The target was a dinitrogenase iron-molybdenum cofactor biosynthesis domain-containing protein from a Micrarchaeota archaeon.

Target sequence: MIEEYSFGRIVISGKEYSNDVILIGGKVYPEWWRRKGHFLSREDLGPILKAQIRTLIIGKGYNSVMRIGEDVREYCREKGIELIELGSREAVEKVNELMWGKRHATKDDADSAKPAKGIAAGIHLTC

Starting nanobody, numbered sequentially along the chain: QVQLVESGGGVVQAGGSLRLSCAASGSLEDVYQVAWYRQAPGNVRRLVAAIAVEIDKANYEDSVRGRFTISRDNAENTVSLQMNSLKPEDTAIYYCNVMRAGDGGGPYESSWGQGTQVTVSS

Backbone model:
Amino acid sequence: MIEEYSFGRIVISGKEYSNDVILIGGKVYPEWWRRKGHFLSREDLGPILKAQIRTLIIGKGYNSVMRIGEDVREYCREKGIELIELGSREAVEKVNELMWGKRHATKDDADSAKPAKGIAAGIHLTC
Amino acid sequence: QVQLVESGGGVVQAGGSLRLSCAASGSLEDVYQVAWYRQAPGNVRRLVAAIAVEIDKANYEDSVRGRFTISRDNAENTVSLQMNSLKPEDTAIYYCNVMRAGDGGGPYESSWGQGTQVTVSS
């Protein structure tokens, strides 16, 4: 679960990260970068391209300056993936809602902390 | 492709000030972010301040907000960090960083300087 987010800093499941991250089903892939910086292309999705997901959340940065390439939008369309793009503060809140909050609806306390399947996110921590 | 050289580090008493400078060997025209990071002993490198070039907006991590100011000078190809009201917790190696479009080595490793030591004594 994402516990904190501030400019250039995110805390996920008790661990602090200072660079951009990808989350797939609660697994953190740290040190996420894009070849064109504030522009997200399909190749920058990395491990997301190999995952079976239904929803992709993109945090566009603290100032929402990151742009999302048409190739990413087309990839999501082709795969039937819902693309949700937000400023990174709102994206963190959405990730917690979709990946972690729906898990609390189960009756099993042991499973309430398990992330929902089919959700991935890419969070840009700085501008 | 851009080579970066940091300077201005040193030893200073708590409450004092330092100004760090970062000279770039090439043009900063294609850069979309300029930043300062720091690494304290035994810790990972962490973002201190950055400028989003597209909108000319500076942002700071919480612990330095109001004390540090990042700036850039395109004519001189420099990035600076004014550090005021320094605390012992600010002791670290400070690294300049730039991010460029098309940089094949990734911004973390290909566009860093060697760092400059800042030591704040109490």

Every structure and binding effect described here was predicted by computation, and none was measured.

## Mutant 1: positions 32, 101 and 103

The swaps p.Tyr32Lys/p.Ala101Gln/p.Asp103Gly put a positive charge in the nanobody's CDR1 loop, while CDR3 gained an amide and lost an acid. The starting design had no reliable placement on the target, so what the old residues touched was unknown.

For this variant, the predicted strength of binding shrank. It had no dependable contacts to explain the drop, and the starting design remained the current lead.

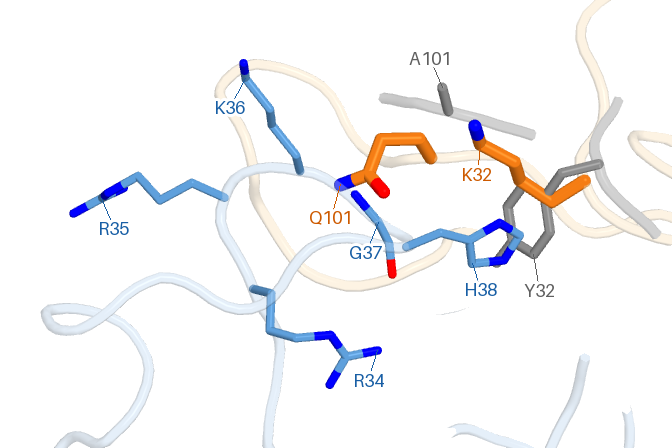
Binder swaps p.Tyr32Lys/p.Ala101Gln near target Arg34 through His38, with the old binder laid onto the new pose, old side chains in gray, new ones in orange and target residues in blue. Throughout, dashed lines are the polar contacts of just the one model drawn; some don't hold up in repeat predictions, and the text doesn't count them.

## Mutant 2: positions 32, 50 and 104

With p.Tyr32Thr/p.Ala50Ile/p.Gly104Ser, CDR1 lost an aromatic ring, CDR2 gained hydrophobic bulk and CDR3 gave up a flexible glycine. None of the old residues had a known partner.

The modelled interface bound worse than the current lead's. The binder's position stayed uncertain, leaving the cause open.

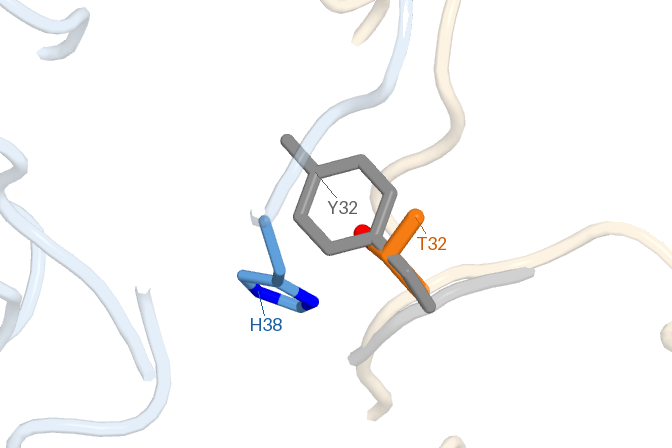
Binder swap p.Tyr32Thr near target His38, with the old binder overlaid on the new pose.

## Mutant 3: positions 55, 100 and 107

Next, p.Ile55Leu/p.Arg100Gln/p.Pro107Thr reshaped a hydrophobic CDR2 side chain and took a positive charge and a rigid proline out of CDR3. Their original contacts were unresolved.

These swaps were expected to lower affinity for the target. Losing proline may have loosened the loop, but no trustworthy complex emerged to support that idea.

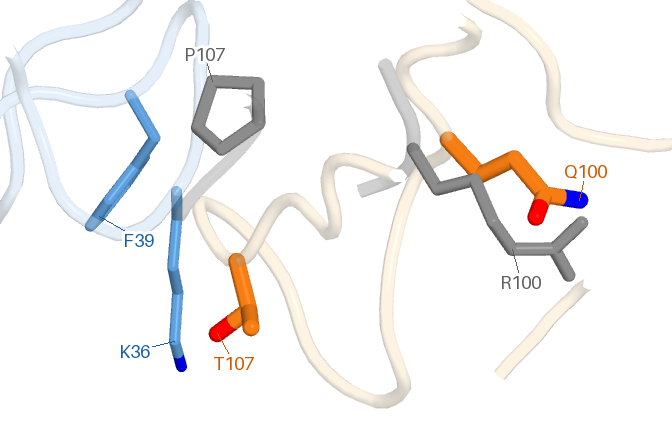
Binder swaps p.Arg100Gln/p.Pro107Thr with target Lys36 and Phe39, the old binder overlaid on the new pose.

## Mutant 4: positions 55 and 102

The pair p.Ile55Arg/p.Gly102Ile placed a long, positive side chain in CDR2 and a branched, hydrophobic one in CDR3, again at sites with no established contacts.

In predicted binding, the mutant roughly matched the current lead. It found no convincing orientation either, and neither swap was kept.

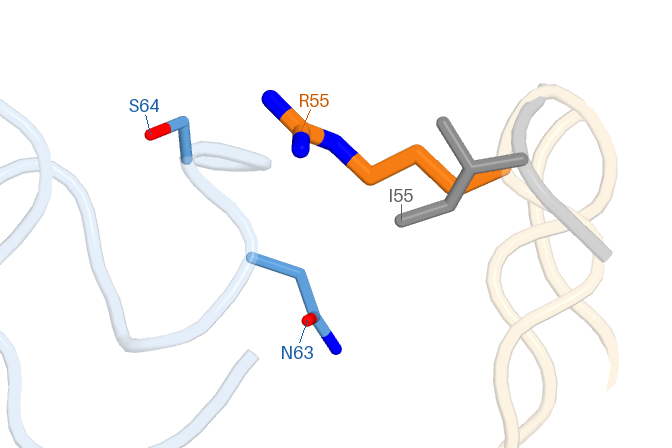
Binder swap p.Ile55Arg near target Asn63 and Ser64, with the old binder overlaid on the new pose.

## Mutant 5: positions 32, 55 and 107

In p.Tyr32Arg/p.Ile55Leu/p.Pro107Ile, the CDR1 tyrosine became a charged residue, alongside hydrophobic replacements in CDR2 and CDR3. The old residues' partners were unknown.

The computed verdict was a probable impairment. With no settled complex, the loss could not be traced to any one swap.

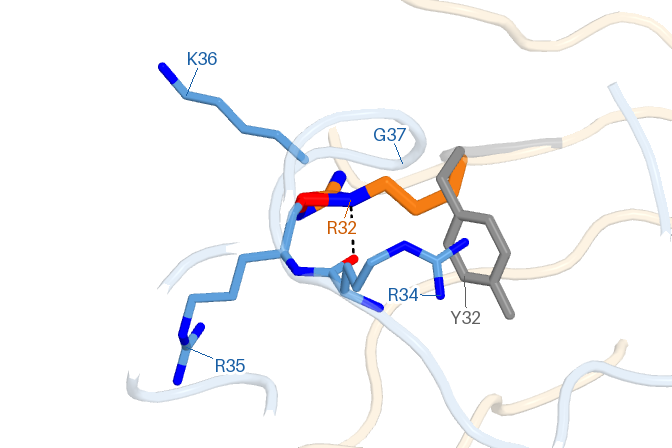
Binder swap p.Tyr32Arg near target Arg34 through Gly37, with the old binder overlaid on the new pose.

## Mutant 6: positions 50 and 108

The swaps p.Ala50Ser/p.Tyr108Asn introduced small polar side chains in CDR2 and CDR3, replacing residues with no assigned contacts.

After these changes, predicted affinity was lower than the current lead's. The binding geometry was too uncertain to suggest why.

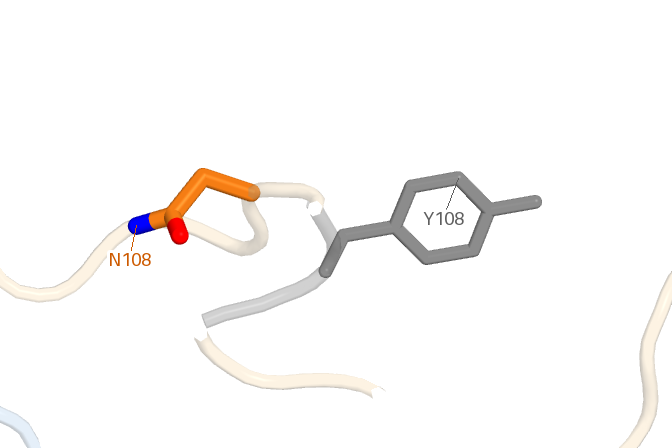
Binder swap p.Tyr108Asn, with the old binder overlaid on the new pose and no target residue close enough to draw.

## Mutant 7: positions 50, 54 and 107

With p.Ala50Ile/p.Glu54Ser/p.Pro107Val, CDR2 gained bulk and lost an acid, and the CDR3 proline became valine. What the original side chains touched was unclear.

Computed binding strength fell for this variant. No reliable contacts appeared to account for it, and the starting design stayed in place.

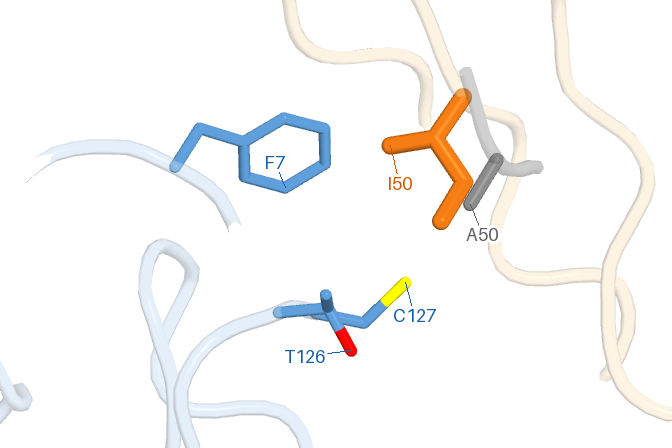
Binder swap p.Ala50Ile with target Phe7, Thr126 and Cys127.

## Mutant 8: positions 50, 57 and 108

The set p.Ala50Ile/p.Lys57Trp/p.Tyr108Lys made CDR2 more hydrophobic and traded a CDR3 ring for a positive charge. None of these sites had a defined partner.

The modelled interface bound much like the current lead's, so the swaps were dropped. In this combination, a greasier CDR2 was not enough to settle the nanobody on the target.

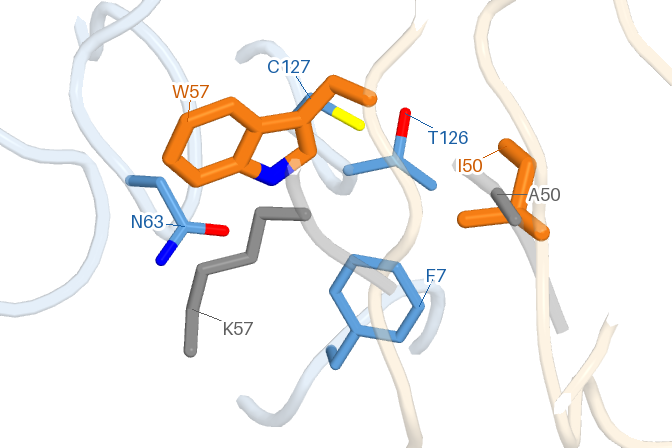
Binder swaps p.Ala50Ile/p.Lys57Trp with target Phe7, Asn63, Thr126 and Cys127.

## Mutant 9: positions 52 and 108

In p.Ala52His/p.Tyr108Ile, a small CDR2 residue gained a ring and a CDR3 residue lost one. Their earlier contacts were undetermined.

The pair was expected to reduce affinity relative to the current lead. The mutant could not be placed with confidence, so the reason stayed unknown.

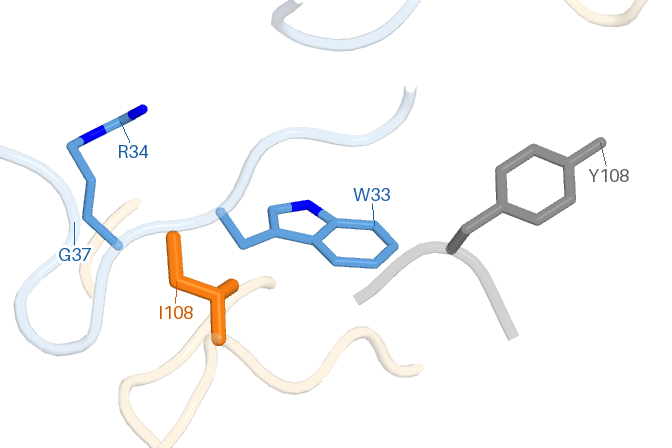
Binder swap p.Tyr108Ile near target Trp33, Arg34 and Gly37, with the old binder overlaid on the new pose.

## Mutant 10: positions 33 and 55

The pair p.Gln33Glu/p.Ile55Tyr turned a CDR1 amide into an acid and gave CDR2 an aromatic ring. Neither old residue had a known partner.

In the predictions, this mutant outperformed the current lead by a wide margin and replaced it.

A defined interface now appeared. Binder Glu33 hydrogen-bonded to target His38, Thr126 and the backbone of Cys127, and rested against the last two. Binder Tyr55 lay against target His38, Val65 and Arg67 and hydrogen-bonded to the His38 backbone.

A carboxylate is a strong hydrogen-bond acceptor, and tyrosine offers a broad face with a polar tip, so together they plausibly anchored the binder across several target loops. Leucine and arginine at position 55 had brought no gain in other combinations, but neither new swap was tested alone.

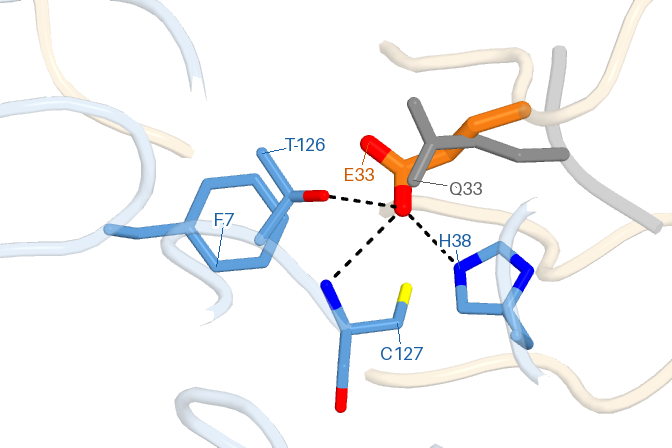
Binder swap p.Gln33Glu with target Phe7, His38, Thr126 and Cys127.

## Mutant 11: positions 101, 108 and 110

The swaps p.Ala101Asp/p.Tyr108Pro/p.Ser110Gln all fell in CDR3. Binder Tyr108 had leaned on target Trp33 and Arg34 and hydrogen-bonded to the Arg34 backbone, while Ala101 and Ser110 had no lasting contacts.

The computed result was a probable improvement, and this mutant became the current lead.

Binder Asp101 lay against target Lys36, formed a salt bridge with it and hydrogen-bonded to the Gly37 backbone. Pro108 kept only the contact with target Trp33, and Gln110 stayed unengaged. Elsewhere, binder framework Arg46 gained a salt bridge to target Glu16, binder Ala50 met target Phe7, and binder Tyr55 hydrogen-bonded to target Arg67. In exchange, binder Glu33 lost its bond to His38 and its packing against Thr126, and binder Ala52 left His38.

An acid facing the target's basic Arg34 to Lys36 stretch was an appealing explanation, although proline could also have helped by stiffening CDR3.

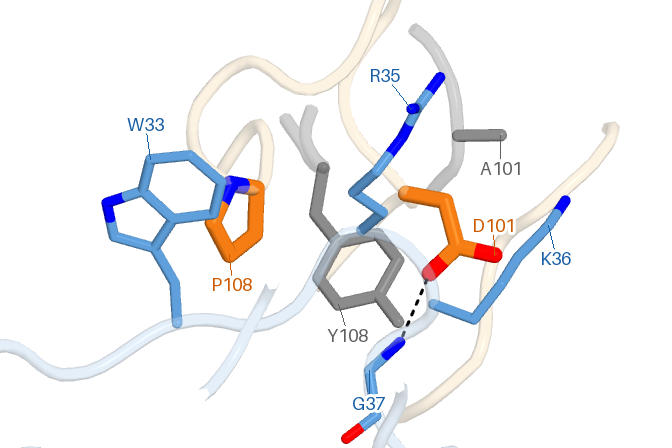
Binder swaps p.Ala101Asp/p.Tyr108Pro with target Trp33, Arg35, Lys36 and Gly37, the old binder overlaid on the new pose.

## Mutant 12: positions 34 and 109

Next came p.Val34Met/p.Glu109Pro, in CDR1 and CDR3. Neither old residue touched the target consistently.

After these swaps, predicted affinity was higher, and both were carried forward.

The new side chains made no steady contact either. However, the backbone of binder Ala58 gained a hydrogen bond to target Asn63, and binder Gly102 bonded backbone to backbone with target Arg35. Binder Leu47 lost touch with target Thr126, and binder Tyr55 lost its Val65 packing and Arg67 hydrogen bond. These shifts did not clearly explain the gain. The effect may have been indirect, with methionine adjusting internal packing or proline restraining CDR3.

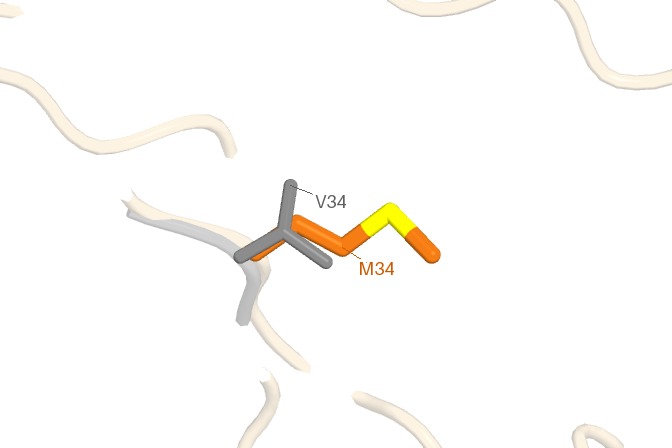
Binder swap p.Val34Met, with no target residue close enough to draw.

## Mutant 13: positions 57 and 99

The pair p.Lys57Ile/p.Met99Lys removed a lysine from CDR2 and added one to CDR3. Binder Lys57 had rested on target Asn63 and Val65, and binder Met99 on target Trp33.

For this variant, the predicted strength of binding grew, making it the current lead.

Ile57 kept the same partners, while Lys99 only grazed Trp33. Target Asn63 gained a hydrogen bond with binder Asn59 and lost the one with the Ala58 backbone. Isoleucine may have suited the nonpolar Val65 better than a flexible lysine did, though its effect was not separated from that of Lys99.

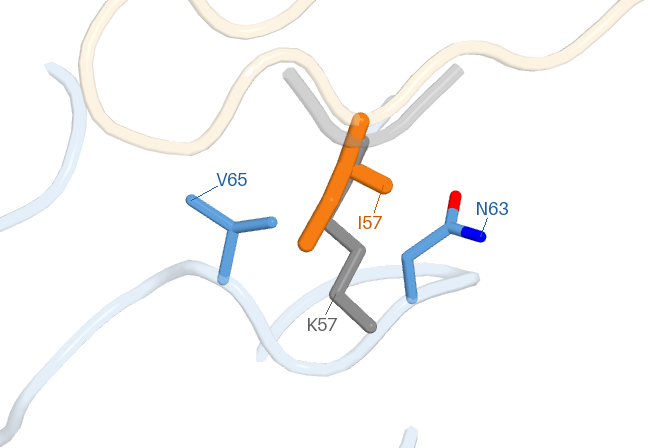
Binder swap p.Lys57Ile with target Asn63 and Val65.

## Mutant 14: positions 57 and 108

With p.Ile57Arg/p.Pro108Gly, CDR2 regained a positive charge and CDR3 became more flexible. Binder Ile57 had contacted target Asn63 and Val65, and binder Pro108 had sat against target Trp33.

The modelled interface bound about as well as before, and the current lead was retained.

Arg57 reached the same residues, perhaps through its hydrocarbon stem, suggesting that charge was tolerable there. Gly108 made no steady contact and binder Pro107 also left Trp33, but binder Lys99, Pro109 and Gln110 moved against it. That repacking may have offset the loss.

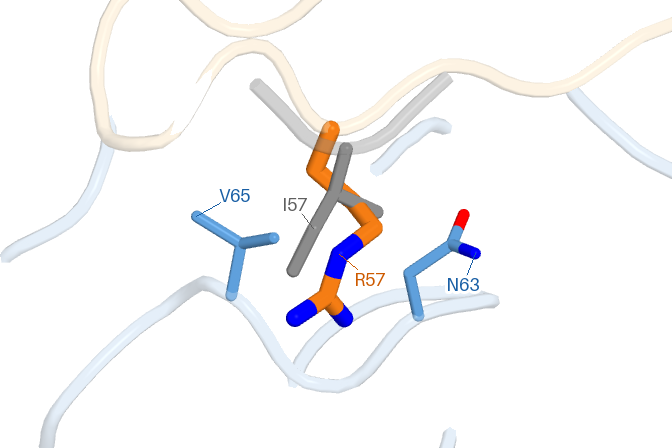
Binder swap p.Ile57Arg with target Asn63 and Val65.

## Mutant 15: positions 32 and 106

The swaps p.Tyr32Ser/p.Gly106Val shortened a CDR1 side chain and added one in CDR3. Binder Tyr32 had lain against target Gly37 and His38, while binder Gly106 only brushed target Trp33.

The pair was expected to lower affinity sharply, and the current lead stood.

Ser32 scarcely reached Gly37 and His38, and Val106 still only skimmed Trp33. Binder Glu33 regained packing against target Thr126, while binder Ala52 lost it against target Val65. Losing the ring's broad contact with the target loop was a likely cause, but valine may also have strained a turn that needed glycine.

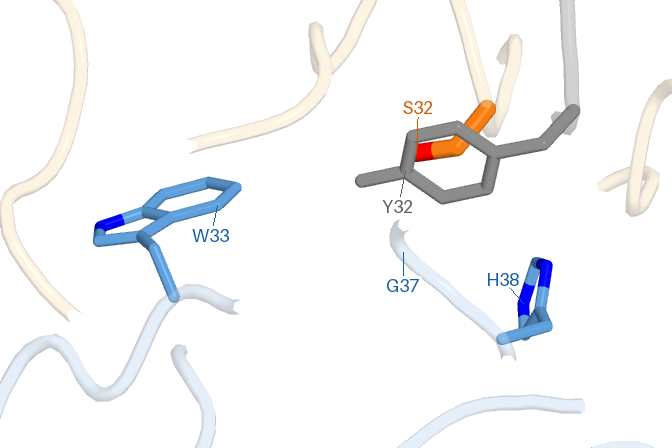
Binder swap p.Tyr32Ser with target Trp33, Gly37 and His38.

## The resulting design

The best design overall was mutant 13, predicted to bind far better than the start. It carried p.Gln33Glu/p.Val34Met/p.Ile55Tyr/p.Lys57Ile/p.Met99Lys/p.Ala101Asp/p.Tyr108Pro/p.Glu109Pro/p.Ser110Gln, and its interface was modelled with confidence.

Final sequence: QVQLVESGGGVVQAGGSLRLSCAASGSLEDVYEMAWYRQAPGNVRRLVAAIAVEYDIANYEDSVRGRFTISRDNAENTVSLQMNSLKPEDTAIYYCNVKRDGDGGGPPPQSWGQGTQVTVSS

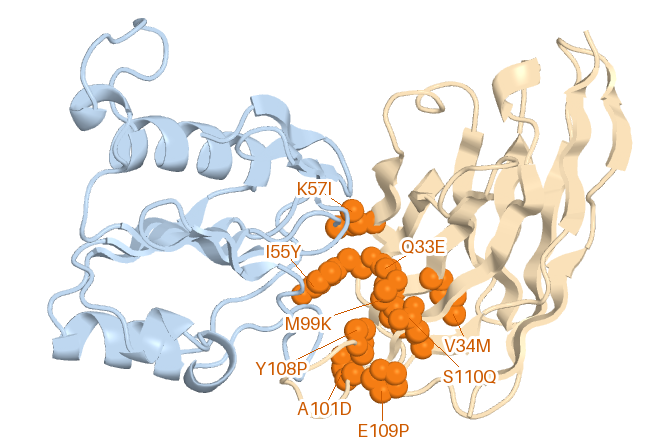
The whole final complex, with the target in pale blue, the binder in pale orange and side chains that differ from the start as orange spheres.

## What this target wants

The predictions favored an acid at binder position 33, hydrogen-bonding to target Thr126, together with tyrosine at 55, which lay against target Val65 in the final model. They also favored an aromatic ring at binder position 32, covering target Gly37 and His38.

Around CDR2, they favored mostly nonpolar packing: binder Leu47 and Ala50 on target Phe7, Ala52 on target Val65 and Cys127, and Ile57 on target Asn63 and Val65. Binder Asn59 touched target Phe7 and Tyr62 and hydrogen-bonded to Asn63, while framework Arg46 paired with target Glu16.

In CDR3, the favored arrangement put an acid at 101 beside target Lys36, the Gly102 backbone against that of target Arg35, and prolines at 107 and 108 on target Trp33. Binder positions 57 and 108 tolerated a joint change.

The predictions argued against replacing binder Tyr32, since every mutant that did so fared worse. The same held for Pro107, though only in designs with no reliable placement, and enlarging Ala50 or Ala52 never brought a gain. All of those swaps came with others, so each is a caution and not a proven rule.